Q: The target is a bacterial HigA2-like helix-turn-helix domain-containing protein: MLALAHKIQEAIDRGVVQDQAEAARRLGVSRARLTQLLDLTLLAPGIQEELLFLEAVGGVEGVSERAVRPVVKHERWEEQRLEWTRIKR

The starting design is a 70-residue minibinder: SVIDALRKLIEFIKLIKQGNFKAARKLADEIYSELVDILFEDTDETSYKIAQPLFSILEELVDEMEELNQ

Backbone model:
Amino acid sequence: MLALAHKIQEAIDRGVVQDQAEAARRLGVSRARLTQLLDLTLLAPGIQEELLFLEAVGGVEGVSERAVRPVVKHERWEEQRLEWTRIKR
Amino acid sequence: SVIDALRKLIEFIKLIKQGNFKAARKLADEIYSELVDILFEDTDETSYKIAQPLFSILEELVDEMEELNQ
């Protein structure tokens, strides 16, 4: 899911689609669902690297989007790292 | 193409039935990438109309797969 979120965000940044509302309309998802997905790109860079690594190697548990939602809710990366450490245990 | 995405979705379902969730996750990422390309490109109307529900279906199947993997 993180790789998907980055692909969509890059398309918006490059102007392939005008904004998040257009992206949601084209994908056939609610605006709320798209915002939820794109929030994954707000994770601290180190957490994003770990998630991309787990996706690439097909990690045994596969960290789902739902599992990382408590982490992304923190605005500060320091708080995200603390929550991420708790979830990994 | 939308046809390529359909072929991969069939293989995705086979991998889930086999319990090969690692391969299924990797294949799902490929399907998502292809569907986004179709839905964001200036593609023909038929491909668009097929790809859009496939994106929704894939999200549902991935959710089901993750529940089975618990």

How does it sit?

A: Every structure and outcome here reflects a computer prediction, not a laboratory measurement. The binder uses its second and third helices. Its Phe40 nestles among target Ile8, Ala11, Val17, Ala23, Arg26 and Leu27, while its Leu39 and Phe55 also meet that leucine. Binder Asp37 and Glu59 form salt bridges with target Lys7 and Arg33, respectively.

Q: What happens on swapping the binder's lysine 22 to threonine, arginine 25 to lysine, phenylalanine 40 to histidine and phenylalanine 55 to asparagine?

A: Predicted affinity decreases sharply, and no reliable pose emerges. Both phenylalanines cover greasy target surface, which polar replacements probably suit poorly.

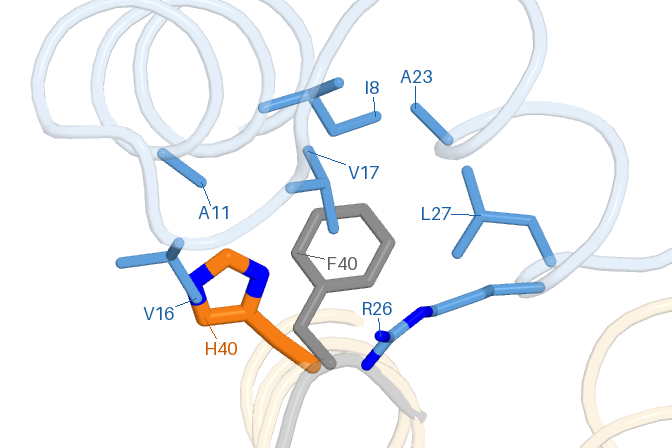
Phenylalanine 40 to histidine, overlaid on the earlier pose, with the old side chain gray, the new orange, and target residues including Ile8 and Leu27 blue. These views use one predicted model apiece and draw its polar contacts as dashes; only those that persist from model to model count as bonds in the text.

Q: And lysine 22 to isoleucine, leucine 39 to isoleucine and glutamate 59 to lysine?

A: This variant is predicted to be harmful. Both isoleucines preserve packing, but Lys59 puts a positive charge beside target Arg33. Trading a salt bridge for repulsion is the likeliest cause.

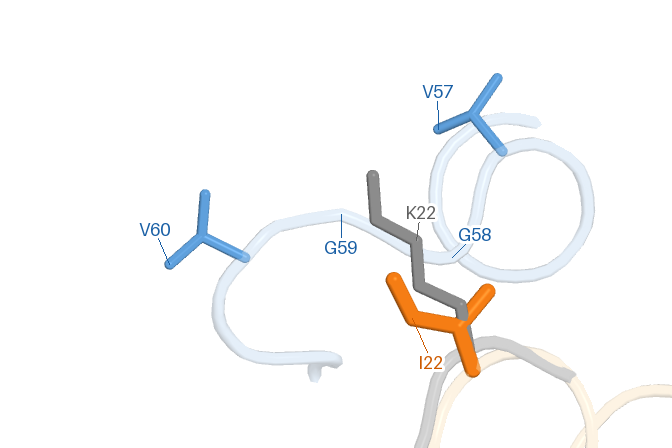
Lysine 22 to isoleucine, with target Val57 through Val60.

Q: What about serine 33 to aspartate, aspartate 37 to asparagine and phenylalanine 40 to tyrosine?

A: The modelled interface deteriorates badly, leaving the binder's placement uncertain. Asparagine lacks the charge to pair with target Lys7, and tyrosine's hydroxyl may fit the largely nonpolar pocket poorly.

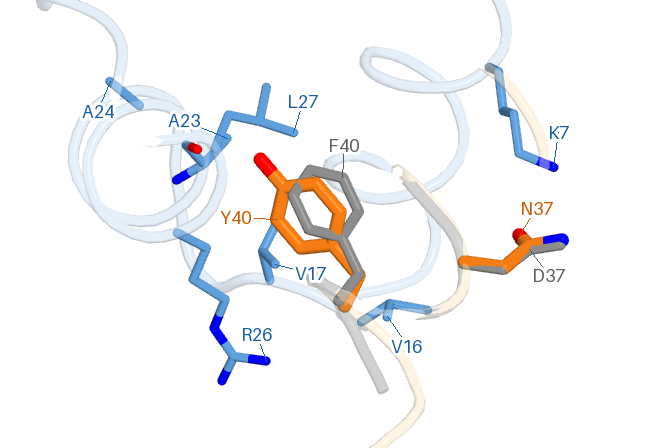
Phenylalanine 40 to tyrosine and aspartate 37 to asparagine, overlaid on the earlier pose, with target Lys7, Val17 and Leu27.

Q: Arginine 25 to methionine, aspartate 29 to glutamate and glutamate 41 to arginine?

A: These swaps are predicted to be tolerated, without gain. Binder Met25 reaches target Met1, but position 29 still holds a negative charge near target Glu55. The start remains the running best.

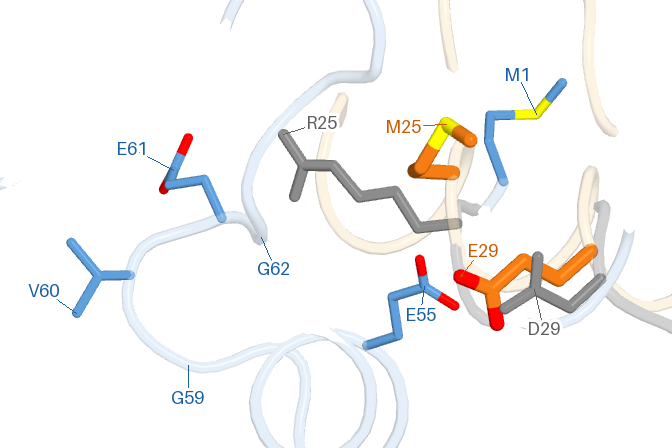
Aspartate 29 to glutamate and arginine 25 to methionine, with target Met1, Glu55 and Glu61.

Q: How about lysine 26 to glutamine, tyrosine 32 to arginine, leucine 39 to phenylalanine and glutamate 59 to glutamine?

A: The combination is predicted to be very damaging, with no dependable pose. Possible causes include losing tyrosine's packing against target Met1 and Leu4, crowding target Leu27, and neutralizing the partner of target Arg33.

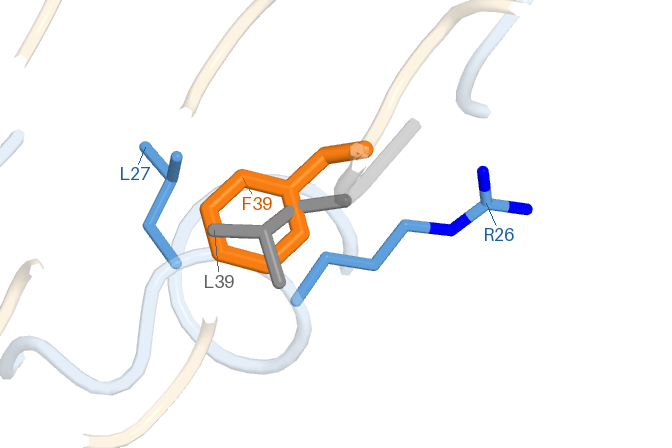
Leucine 39 to phenylalanine, with target Arg26 and Leu27.

Q: Lysine 22 to serine, phenylalanine 40 to leucine, phenylalanine 55 to aspartate and glutamate 66 to lysine?

A: Predicted affinity decreases steeply, and the binder cannot be placed reliably. Leucine may underfill the pocket, while aspartate would bring charge against the target's nonpolar Leu27 and Val29.

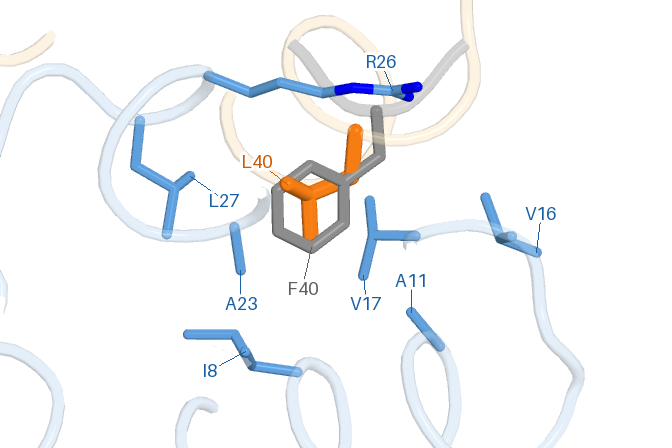
Phenylalanine 40 to leucine, with target Ile8, Ala11, Val17 and Leu27.

Q: What of lysine 22 to arginine, arginine 25 to tyrosine, glutamate 34 to isoleucine and glutamate 66 to aspartate?

A: Predicted affinity is essentially unchanged. Binder Arg22 hydrogen-bonds to the backbone of target Val57 and Gly58, and the new tyrosine lies against target Val60 and Glu61, yet these added contacts bring no clear benefit.

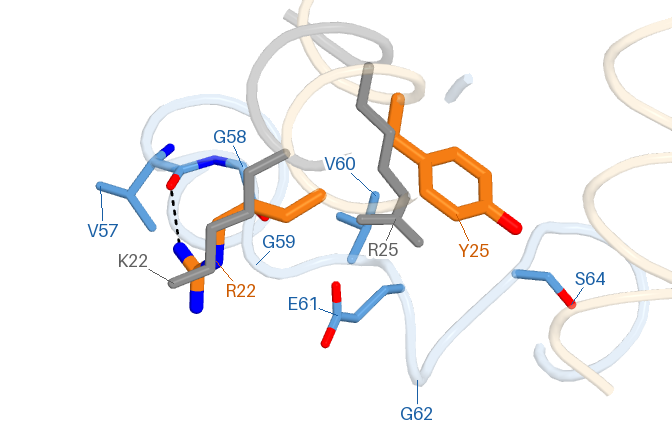
Lysine 22 to arginine and arginine 25 to tyrosine, with target Val57, Gly58, Val60 and Glu61.

Q: And lysine 22 to arginine, arginine 25 to tyrosine and aspartate 29 to leucine?

A: The modelled interface improves, making this the running best. Leucine replaces an acid near target Glu55 and packs against that residue and target Met1. Binder Tyr25 meets target Val60 and Ser64, and binder Val36 gains target Leu4 and Ile8. Relieved repulsion plausibly helps, though the leucine is not tested alone.

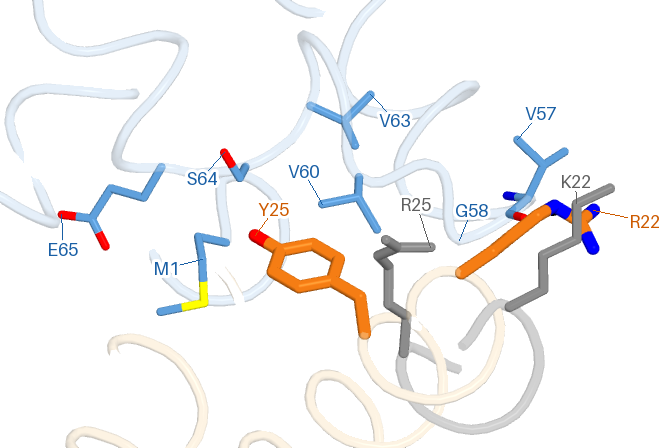
Lysine 22 to arginine and arginine 25 to tyrosine, with target Gly58, Val60 and Ser64.

Q: From there, lysine 26 to leucine, leucine 29 to glycine, aspartate 42 to serine and threonine 46 to glutamate?

A: The set is predicted to be harmless, but no better. Binder Gly29 loses the leucine's contacts, while binder Leu26 adds target Val57. Perhaps these offset each other, or avoiding an acid at 29 matters more than packing.

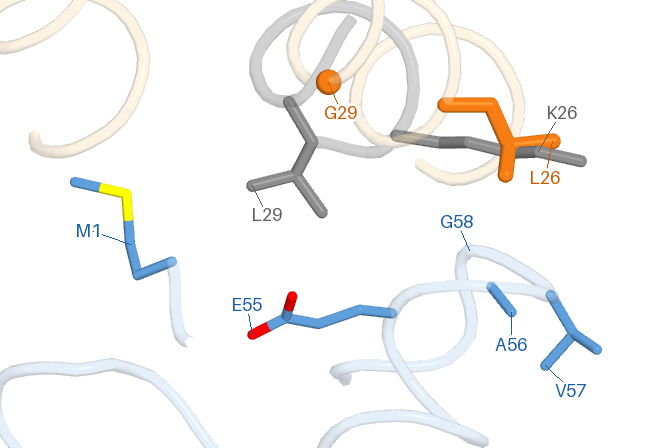
Lysine 26 to leucine and leucine 29 to glycine, with target Met1, Glu55 and Val57.

Q: Phenylalanine 21 to tyrosine, arginine 22 to glutamate, glutamate 41 to leucine and glutamate 59 to aspartate?

A: Predicted affinity holds about level. Binder position 22 still touches target Gly58 despite its reversed charge, and the shorter acid at 59 still pairs with target Arg33.

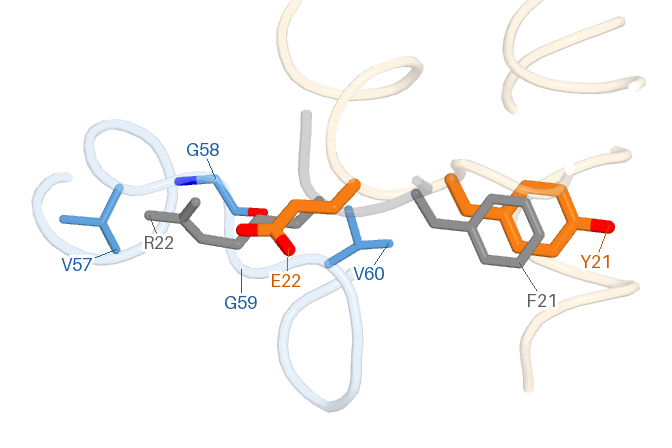
Arginine 22 to glutamate and phenylalanine 21 to tyrosine, with target Val57 through Val60.

Q: What about arginine 22 to serine, serine 33 to asparagine, glutamate 66 to aspartate and glutamate 67 to isoleucine?

A: This variant is predicted to be tolerated, and the running best stands. The binder gives up hydrogen bonds to target Lys7 and Ser64 and a salt bridge to target Arg66. Possibly compensating, its Ile67 rests against that arginine and its Ser22 bonds to target Gly58's backbone.

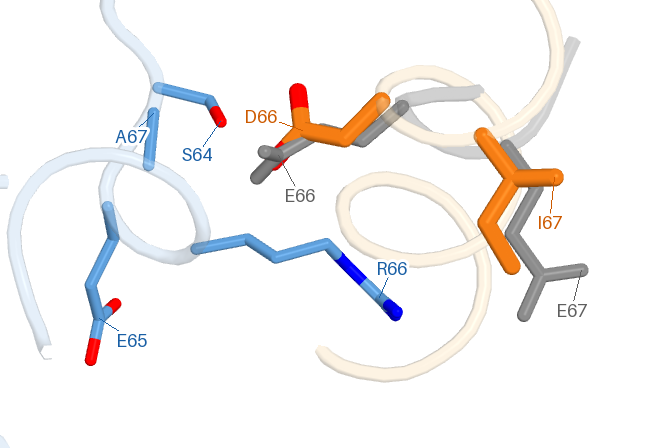
Glutamate 66 to aspartate and glutamate 67 to isoleucine, with target Ser64 and Arg66.

Q: Leucine 27 to isoleucine, glutamate 41 to tyrosine, tyrosine 48 to phenylalanine and glutamate 66 to aspartate?

A: Predicted affinity increases, and all four swaps carry forward. Where binder Glu41 only grazes target Arg26, tyrosine packs against target Val16, possibly extending the hydrophobic patch. Binder Phe48 stays against target Arg26 despite losing a hydrogen bond to its backbone. No single swap can take the credit.

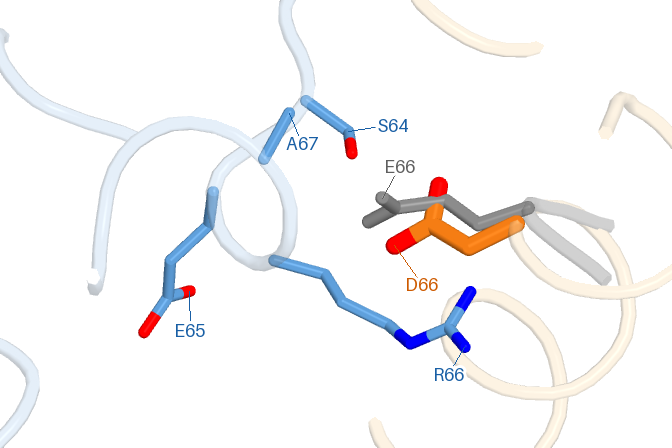
Glutamate 66 to aspartate, with target Ser64 through Ala67.

Q: How about serine 33 to tyrosine, aspartate 37 to tyrosine, leucine 39 to aspartate and glutamine 52 to glutamate?

A: Together they are predicted to be severely harmful, and no trustworthy pose remains. Target Lys7 would lose its acidic partner and target Leu27 would face a charge. Glutamate also cannot donate glutamine's hydrogen bonds to the backbone of target Arg25 and Arg26.

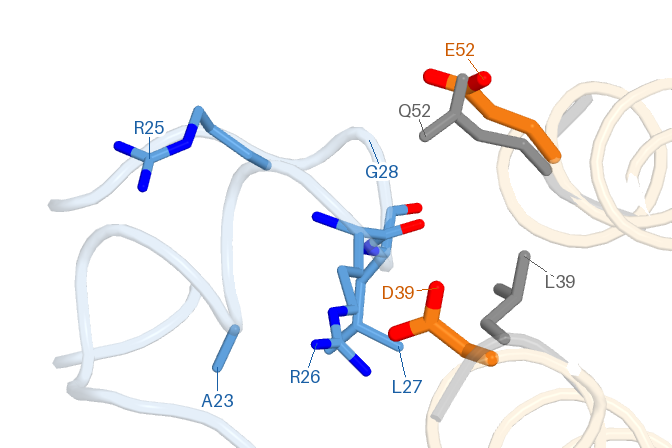
Glutamine 52 to glutamate and leucine 39 to aspartate, overlaid on the earlier pose, with target Arg25 through Gly28.

Q: Isoleucine 10 to aspartate, alanine 24 to glycine, leucine 54 to glutamine and glutamate 67 to aspartate?

A: This set is predicted to be advantageous and joins the running best. Of the four, only Asp67 steadily touches the target, gaining a salt bridge with its Arg66. Binder Ser56 and Asp63 add hydrogen bonds to target Gly28 and Arg66, respectively. These may explain the gain, but the contacts reveal no role for the other swaps.

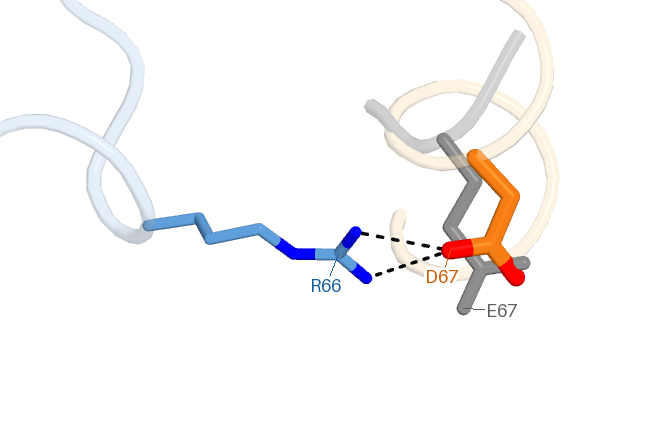
Glutamate 67 to aspartate, with target Arg66.

Q: And phenylalanine 21 to lysine, serine 33 to tryptophan, phenylalanine 48 to glutamate and aspartate 66 to tryptophan?

A: The modelled interface deteriorates greatly. Binder Trp33 gains packing against target Ala3, Leu4 and Lys7, but the phenylalanines' contacts with target Glu61 and Arg26 vanish, as does a salt bridge to target Arg66. The losses apparently outweigh the new packing.

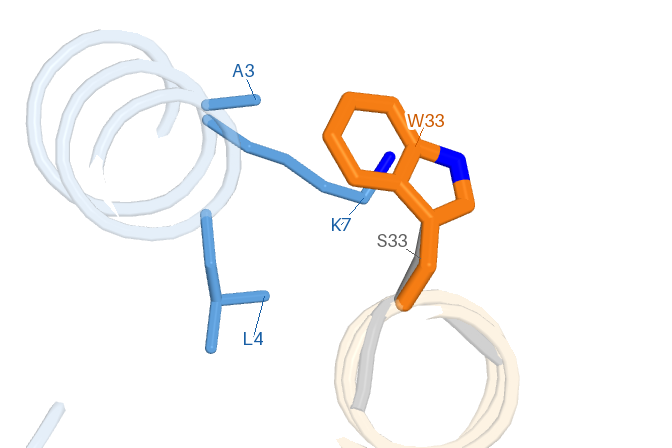
Serine 33 to tryptophan, with target Ala3, Leu4 and Lys7.

Q: Aspartate 37 to isoleucine, tyrosine 41 to valine and asparagine 69 to tyrosine?

A: Predicted affinity decreases by a wide margin. The salt bridge to target Lys7 disappears, valine scarcely reaches target Val16, and the hydrogen bond to target Glu61's backbone is lost. Any of these could contribute.

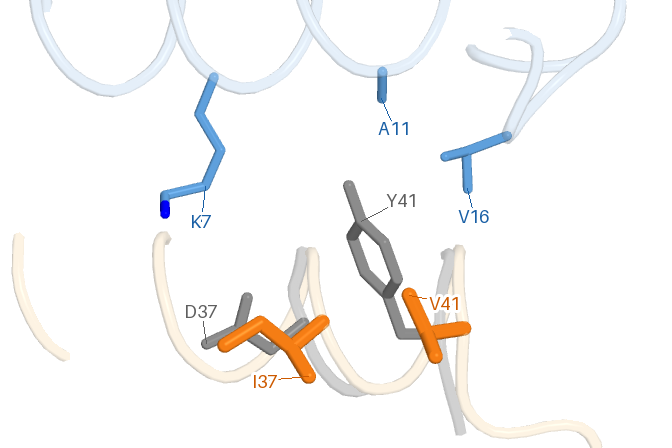
Tyrosine 41 to valine and aspartate 37 to isoleucine, with target Lys7, Ala11 and Val16.

Q: Which design is best overall?

A: The variant that introduces binder Asp67, whose confidently modelled interface improves greatly on the start. It also carries Asp10, Arg22, Gly24, Tyr25, Ile27, Leu29, Tyr41, Phe48, Gln54 and Asp66.

Its sequence is: SVIDALRKLDEFIKLIKQGNFRAGYKIALEIYSELVDILFYDTDETSFKIAQPQFSILEELVDEMDDLNQ

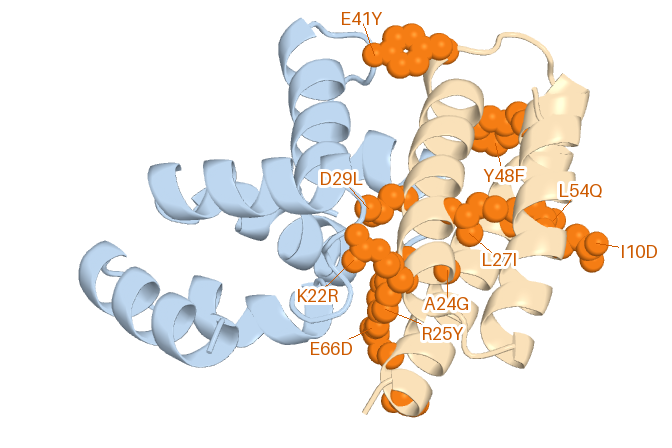
The final complex, with the target pale blue, the binder pale orange and side chains that differ from the start as orange spheres.

Q: What does this target want from a binder?

A: The predictions favor a hydrophobic center: binder Phe40 in the pocket, Leu39 and Phe55 against target Leu27, and binder Tyr32 and Val36 against target Leu4. Aromatic rings at binder positions 25, 41 and 48 extend the packing, and binder Gln52 supplies hydrogen bonds to the target's backbone. Around this center, they favor acids at binder 37 for target Lys7, at 59 for target Arg33, and at 63, 66 and 67 for target Arg66. Binder position 22 accepts varied side chains.

They argue against replacing binder Phe40, making 39 or 55 polar, putting an acid at 48 or 52, removing the acids at 37 or 59, and probably keeping one at 29. Because every variant combines swaps, each of these preferences remains an inference.